Mutating an antibody against a GIY-YIG domain protein

The target is a GIY-YIG domain-containing protein from Pseudomonadota: MTNLETDWWVYLVRCSDQSLYTGVTTDLVRRVDEHNGRQPGGARYTRARRPVALVWSERCNSRSEAQRQEAAVRRLSRRQKDRLIDHGDPGVSV

The starting antibody Fv, numbered sequentially along each chain, is: VH: QVQLQQSGPDVVRPGVSVKISCKGSGYTSREKYMHWVKQSHAKSLEWIGVINLENGDTKYNQKFKGKAAITVDKSSSTAYLELARLTSEDSAIYYCASSHKKYYMEYWGQGTSVTVSS VL: DIVLTQSPATLSVTPGDSVSLSCRASQTVELFVHWYQQKSHESPRLLIKYTTLLLSGIPSRFSGSGSGTDFTLSINSVETEDFGMYFCQQSYSSSLTFGAGTKLELK

Here is the predicted structure of the unmutated complex.
Amino acid sequence: MTNLETDWWVYLVRCSDQSLYTGVTTDLVRRVDEHNGRQPGGARYTRARRPVALVWSERCNSRSEAQRQEAAVRRLSRRQKDRLIDHGDPGVSV
Amino acid sequence: QVQLQQSGPDVVRPGVSVKISCKGSGYTSREKYMHWVKQSHAKSLEWIGVINLENGDTKYNQKFKGKAAITVDKSSSTAYLELARLTSEDSAIYYCASSHKKYYMEYWGQGTSVTVSS
Amino acid sequence: DIVLTQSPATLSVTPGDSVSLSCRASQTVELFVHWYQQKSHESPRLLIKYTTLLLSGIPSRFSGSGSGTDFTLSINSVETEDFGMYFCQQSYSSSLTFGAGTKLELK
């Protein structure tokens, strides 16, 4: 019997106005493309602030973990988010 | 699920070396780093070092330079910790632990007890 | 090296109590603190990464807070399965260090 796991990601993108957007996804490359309008399905916030760049991500083992971590990341101050970005690995080379 | 299986306990004499193995299974190809951690009988944890499983690059706690050598055999998904010139102070439980980032330890092996007796 | 001081060394409680475990760093580690649980005769288990990010499978009664030098692991309504050792670990420095641990035990 094979266990199939899909990686979930909590992430930050930096927008053109230097603001940060927090989200979750199963595919970081696709999600960044959506945010930048190269595919349908972006977000209103990022649509107005293109281009965006992935600046931080963390692997999660479930959707519920990703959603909990998304909420926790949203509660961080801007200074704290900046420190995650400077410390962390963006996850993929886009 | 990631599983790490370590080699069995060792009882050795002072002055010899020991090599501990840590074999990964499950989703270990998605893990990028393997850490080694020493737990002494006072239950304190000491980070020994980390190896990048993709390219073999290592980083050591300065305290363990010259004592510990961390290697990996990618073909067998096995990491190794070699401890040189053992003394009684090296008696401890040694853990391997993997993660996708080098900053923390997600999945832990069961531990390997090393006892150095005179 | 960055020293992490955990207090108290031992915390004796009755199931249902709410507790807070302290981790204090010798210099700022910003939010780069991670928490582990180790039950008797078991390997450590990662509970929380980056001060507040709870891992999958960890009960929601666990939470983390703090920044800079002062960090707290909180357990709301302790259960019997929670007894064991709790360690904090910093990754602000590339030389990772652990605290000495807090033992949570039945009163």

All structures and binding outcomes here are computed predictions, not measurements.

Round 1 mutates light Leu55 to Arg and light Ser56 to Gln in CDR-L2. Leu55 grazes target Glu65, Arg68 and Gln69, while Ser56 hydrogen-bonds through its backbone to Glu65. True or false: this strengthens predicted binding? False; it gets weaker. Arg55 stays peripheral, and Gln56 keeps the bond and adds contact with target Asn61, so the contacts leave the loss unexplained.

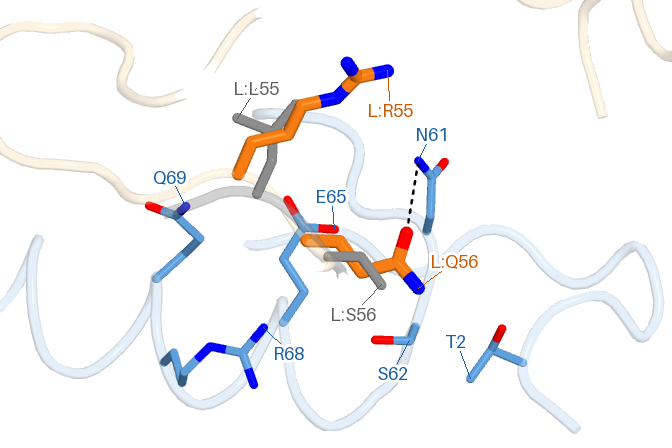
Light Leu55 to Arg and Ser56 to Gln near target Asn61 and Glu65, with old side chains gray, new ones orange and target residues blue. Only one of the repeated predictions is pictured each time, with dashes for its possible hydrogen bonds; the text goes by what most predictions agree on, which may be fewer bonds.

Round 2 mutates heavy Tyr27 to Asn and heavy Tyr103 to His. Tyr27 rests on target Glu5; Tyr103, in CDR-H3, lies against target His87 and Gly88 and bonds to the His87 backbone. Does the variant gain or lose affinity? Neither; predicted affinity is conserved, and the starting design stays. His103 keeps the bond while Asn27 only brushes Glu5, suggesting that neither tyrosine's packing is essential here.

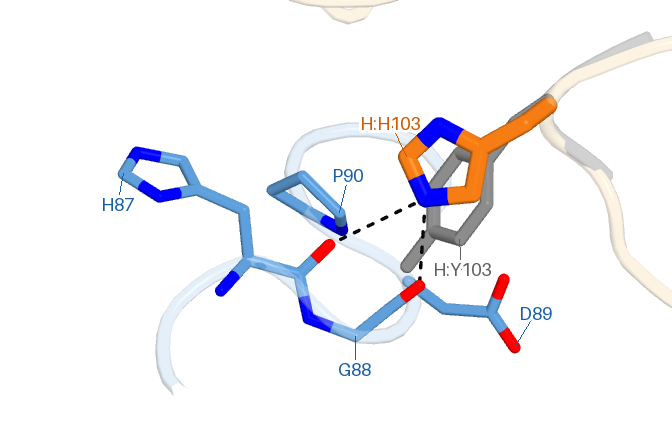
Heavy Tyr103 to His beside target His87 and Gly88.

Round 3 mutates that same heavy Tyr103 to Asn and the peripheral light Leu55 to Gly. Is this an upgrade? No, it is a predicted sideways move and is set aside. Asn103 loses the bond to target His87 and Gly55 makes no lasting contact, though heavy Tyr33 gains a bond to target Asp89, which may compensate.

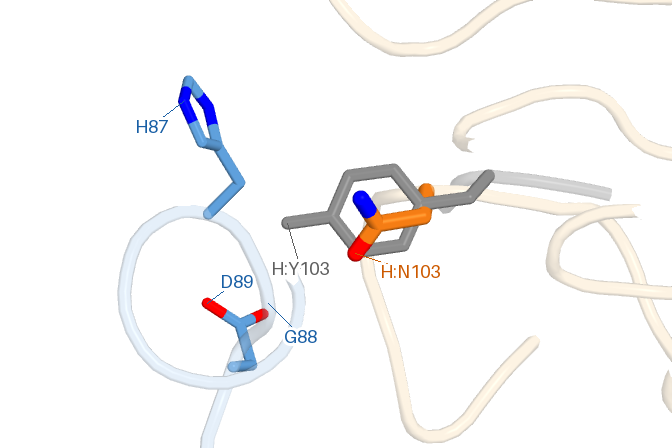
Heavy Tyr103 to Asn near target His87, Gly88 and Asp89.

Round 4 mutates light Thr52 to Ser and light Ser91 to Asp. Thr52 skims target Ala72, and the Ser91 backbone bonds to target His87. Does this sacrifice binding strength? No, predicted strength is preserved, and the starting design remains. Ser52 still skims Ala72 and Asp91 also bonds to His87, apparently trading like for like.

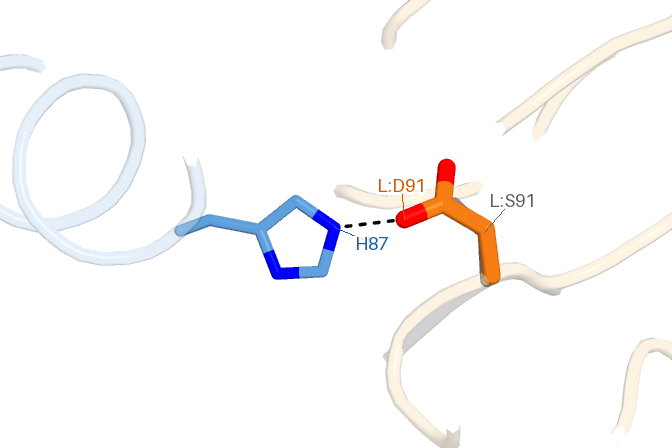
Light Ser91 to Asp beside target His87.

Round 5 mutates light Val29 to Glu and light Leu53 to Phe. Val29, in CDR-L1, has no lasting contact; Leu53 sits against target Gln69 and Val73. Should we expect binding to hold, rise or fall? It is predicted to rise, making this the best design so far. Glu29 and neighboring light Glu30 form salt bridges with target Arg79, and Phe53 additionally covers target Ala72. Charge pairing, broader packing or both may outweigh the heavy-chain polar contacts that are lost.

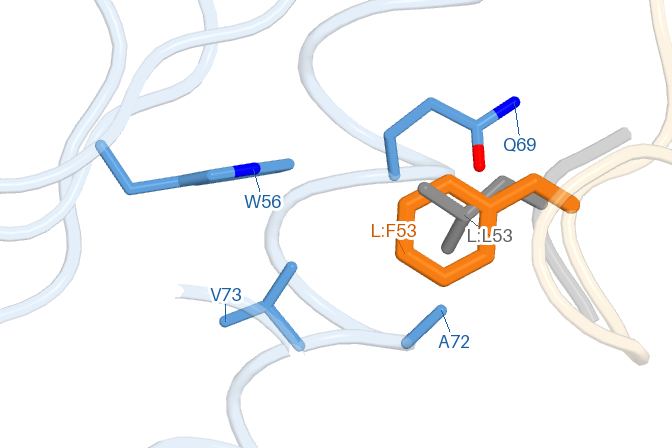
Light Leu53 to Phe near target Gln69, Ala72 and Val73.

Round 6 mutates heavy His100 to Tyr and heavy Lys101 to Asn in CDR-H3. His100 bonds to target Glu58 and the Arg59 backbone; Lys101 touches Glu58 and bonds to the Ser57 backbone. True or false: this strengthens binding? True, predicted binding improves, and both mutations are kept. Tyr100 lies across target Trp9, Ser57 and Glu58 and bonds to Ser57, while Asn101 keeps the backbone bond and adds one to Glu58. These strands seem to suit aromatic packing combined with neutral hydrogen-bonding groups.

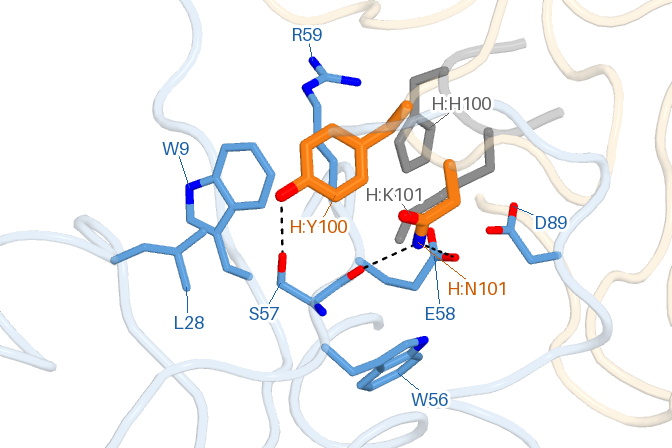
Heavy His100 to Tyr and Lys101 to Asn near target Trp9, Ser57 and Glu58.

Round 7 mutates heavy Arg30 to Val and light Phe53 to Ser. Arg30 forms a salt bridge with target Asp7 and touches Trp9 and Arg59; Phe53 covers target Gln69, Ala72 and Val73. Is affinity gained or lost? Predicted affinity is lost, so the round 6 design stands. Val30 gives up Asp7, and Ser53 scarcely reaches Gln69. Either the missing charge pair or the missing bulk could be responsible.

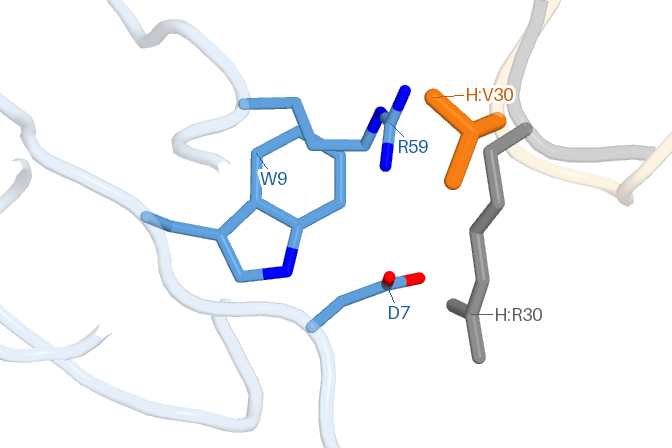
Heavy Arg30 to Val near target Asp7, Trp9 and Arg59.

Round 8 mutates light Tyr50 to Glu and light Ser56 to Asn. Tyr50, in CDR-L2, nestles against target Trp56, Glu58 and Leu84 and bonds to Glu58; Ser56 contacts target Asn61 and Glu65. Is this an upgrade? No, it is a severe predicted downgrade and is discarded. No reliable bound arrangement emerges, so new contacts cannot be read. Plausibly, Glu50 removes aromatic packing and repels Glu58.

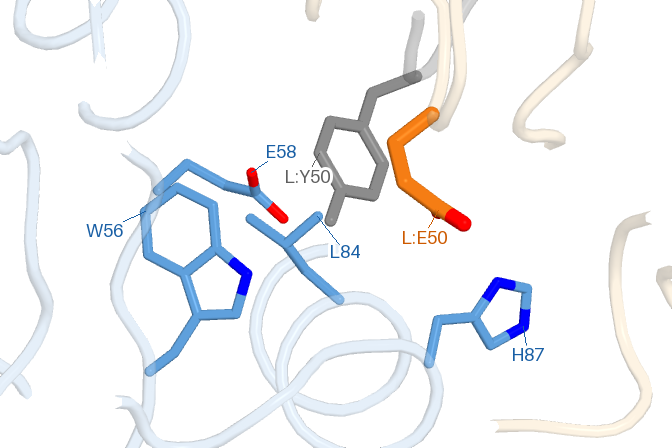
Light Tyr50 to Glu with target Trp56, Glu58 and Leu84.

Round 9 mutates heavy Tyr103 to Phe and light Tyr50 to His. Tyr103 now rests on target His87, and Tyr50 spans target Trp56, Glu58 and Leu84. Does this sacrifice strength? Yes, predicted strength falls sharply, and the pair is dropped. Phe103 touches target Leu84, His87 and Gly88, but His50 retains only Leu84. Since position 103 tolerated earlier changes, the shorter ring at 50 is the likelier cause.

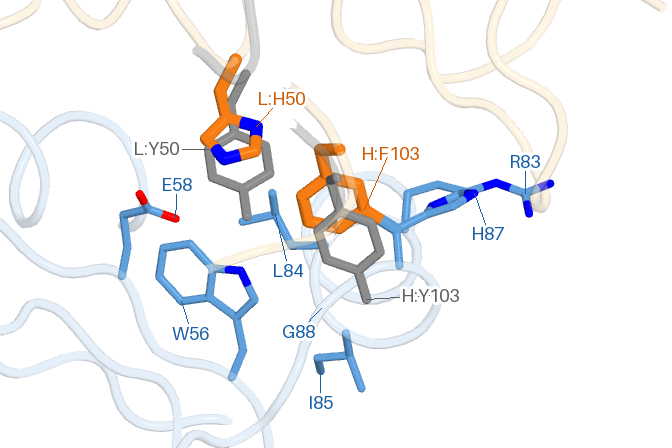
Heavy Tyr103 to Phe and light Tyr50 to His near target Glu58, Leu84 and His87.

Round 10 mutates heavy Lys102 to Ile and light Ser94 to Trp, neither of which holds a steady target contact. Should binding hold, rise or fall? It is predicted to hold, leaving the round 6 design in place. Ile102 brushes target His87 and Trp94 leans on target Asp89. Extra hydrophobic surface seems to earn little along this polar loop.

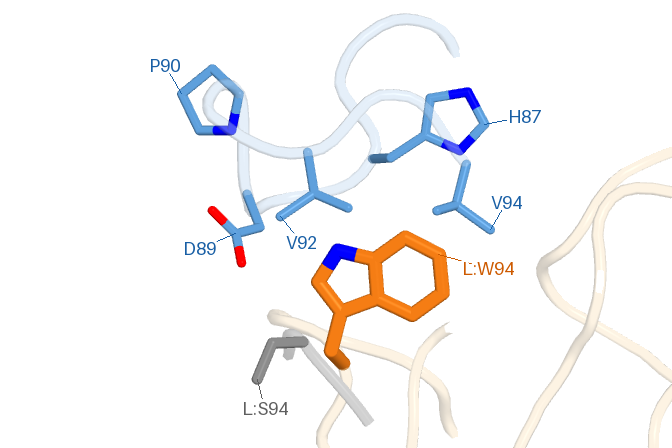
Light Ser94 to Trp near target His87, Asp89 and Pro90.

Round 11 mutates heavy Tyr100 to Phe and heavy Lys102 to Ser. Tyr100 covers target Trp9, Ser57 and Glu58 and bonds to Ser57; Lys102 has no steady partner. True or false: this strengthens binding? False; predicted binding weakens, and neither mutation is kept. Phe100 touches only Trp9, and Ser102 finds no partner either. The tyrosine hydroxyl probably helps seat the ring on the strand.

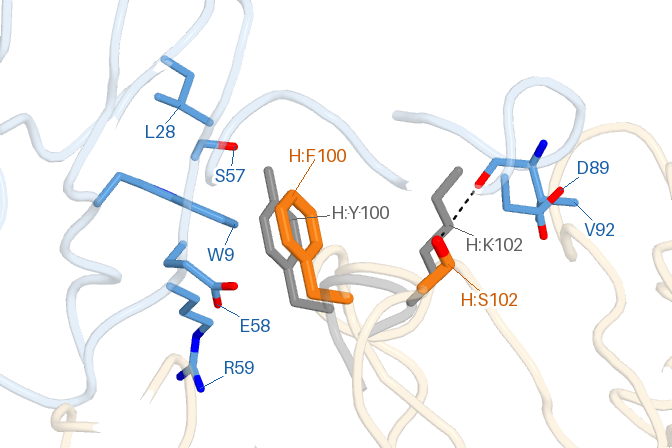
Heavy Tyr100 to Phe and Lys102 to Ser near target Trp9, Ser57 and Glu58.

Round 12 mutates heavy Tyr27 to Leu and heavy Tyr33 to Leu in CDR-H1. Tyr27 now bonds to target Asp7 and touches Arg59, while Tyr33 has no steady contact. Is affinity gained or lost? Much predicted affinity is lost, and the variant is dropped. Leu27 loses contact, Leu33 grazes target Val94, and heavy Tyr100 and Asn101 lose their bonds to target Ser57. Position 27 accepted Asn earlier, so Tyr33 may be supporting CDR-H3, though this pair cannot prove it.

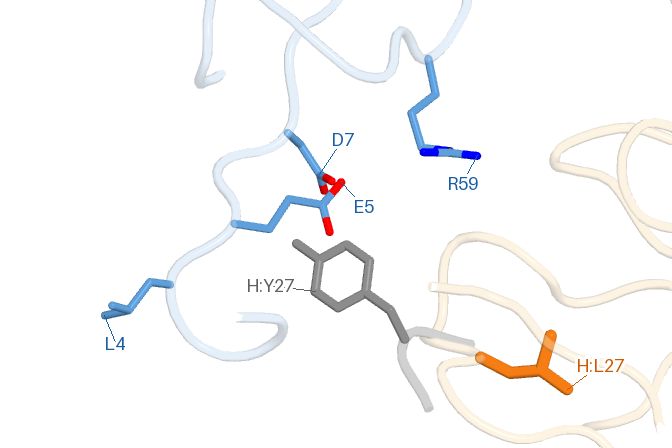
Heavy Tyr27 to Leu near target Asp7 and Arg59.

Round 13 mutates light Phe53 to Trp and light Ser94 to Asn. Phe53 lies on target Gln69, Ala72 and Val73, and Ser94 has no lasting contact. Is this an upgrade? Yes, it is a predicted upgrade and becomes the best design so far. Trp53 reaches target Val10, Glu58, Cys60 and Gln69 and bonds to Glu65, whereas Asn94 merely skims target Gly88 and Asp89. The indole, a broad ring with a hydrogen-bond donor, is the likelier contributor.

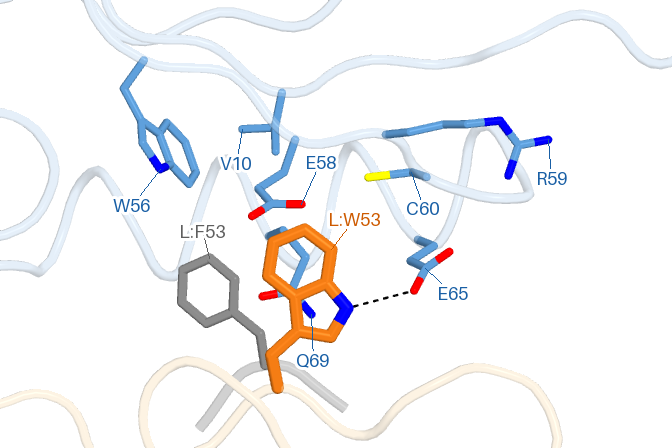
Light Phe53 to Trp among target Val10, Glu58, Cys60, Glu65 and Gln69.

Round 14 mutates light Tyr50 to Val and light Tyr92 to Trp. Tyr50 now bonds to target Trp56 and Glu58 and touches Leu84; Tyr92 rests on target Arg83. Does this sacrifice strength? Yes, predicted strength drops, so the round 13 design stays. The antibody shifts, with Trp92 adding target His87 but Val50 hardly reaching Leu84. Valine is probably too short to replace the ring and cannot supply its bonds.

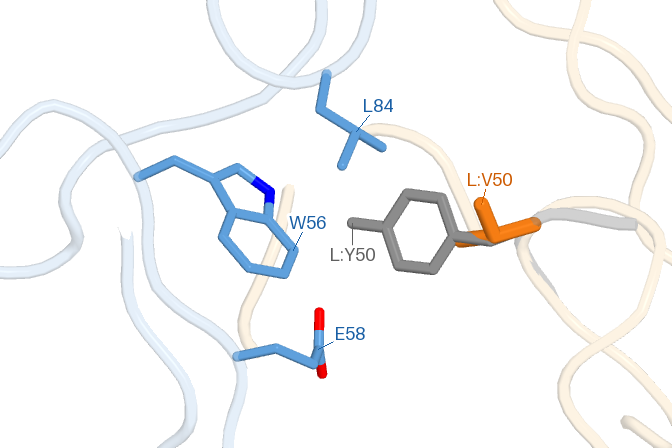
Light Tyr50 to Val near target Trp56, Glu58 and Leu84.

Round 15 mutates heavy Tyr100 to Glu and light Tyr50 to Leu. Both tyrosines touch target Glu58, with Tyr100 bonding to Ser57 and Tyr50 to Trp56 and Glu58. Should binding hold, rise or fall? It is predicted to fall steeply, and the pair is discarded. Glu100 forms a salt bridge with target Arg59, and Leu50 keeps only Leu84. A new charge pair apparently cannot replace two hydrogen-bonding rings.

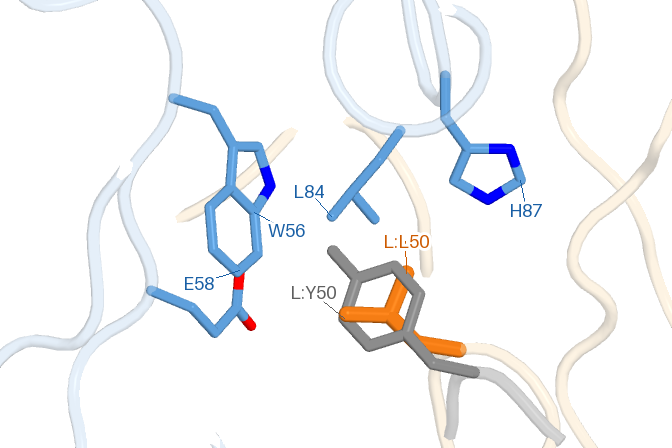
Light Tyr50 to Leu near target Trp56, Glu58 and Leu84.

Round 16 mutates heavy Tyr104 to Trp and light Leu54 to Pro. Tyr104 presses against and bonds to target Glu58, while Leu54 grazes target Glu65. True or false: this strengthens binding? False; predicted binding becomes far weaker, and neither is kept. Trp104 touches Glu58 without the bond, and Pro54 still grazes Glu65. The lost hydroxyl, or proline straining CDR-L2, could explain the drop.

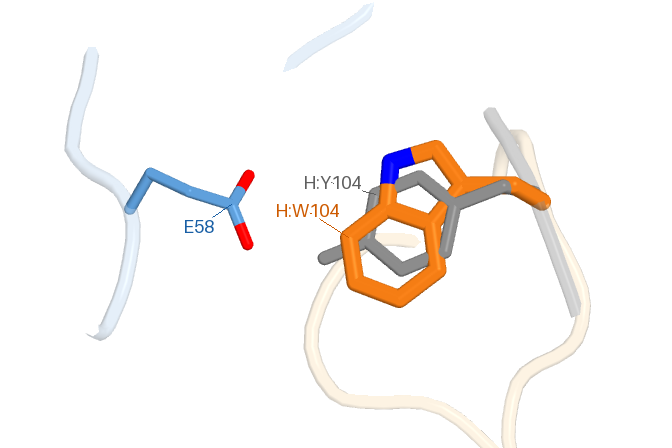
Heavy Tyr104 to Trp beside target Glu58.

The best design overall comes from round 13 and is predicted to bind far better than the start. It carries heavy Tyr100 and Asn101 with light Glu29, Trp53 and Asn94: VH: QVQLQQSGPDVVRPGVSVKISCKGSGYTSREKYMHWVKQSHAKSLEWIGVINLENGDTKYNQKFKGKAAITVDKSSSTAYLELARLTSEDSAIYYCASSYNKYYMEYWGQGTSVTVSS VL: DIVLTQSPATLSVTPGDSVSLSCRASQTEELFVHWYQQKSHESPRLLIKYTTWLLSGIPSRFSGSGSGTDFTLSINSVETEDFGMYFCQQSYSNSLTFGAGTKLELK

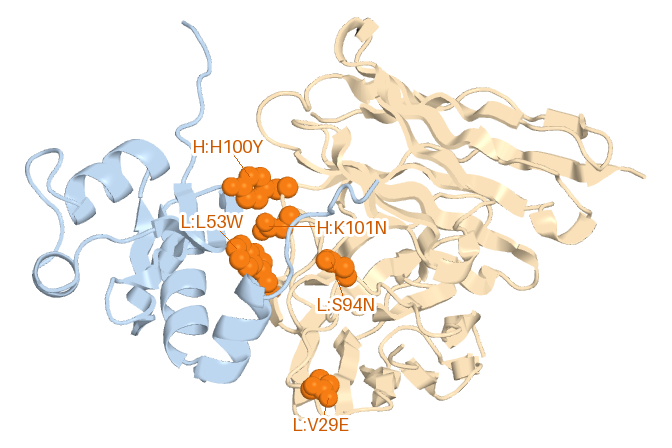
The final complex, with the target pale blue, the antibody pale orange and side chains that differ from the start as orange spheres.

Although mutations were always paired, the predictions favor surrounding the target's Trp56 to Glu58 strand with aromatic rings and hydrogen-bond donors. That means tyrosines at light 50, heavy 100 and heavy 104, supported by heavy Asn101 and the salt bridge from light Lys49 to target Glu58. Light 53 appears to want a large aromatic, with Trp also reaching target Glu65. At the edges, complementary charges fit: light Glu29 near target Arg79 and Arg83, and heavy Arg30 against target Asp7.

The predictions argue against replacing those central tyrosines, shrinking light 53 or placing an acid at light 50, and suggest caution with heavy Tyr33 and with proline in CDR-L2. Heavy 103 and light 91 and 94, facing the target loop around His87, look more tolerant but show no clear gain of their own.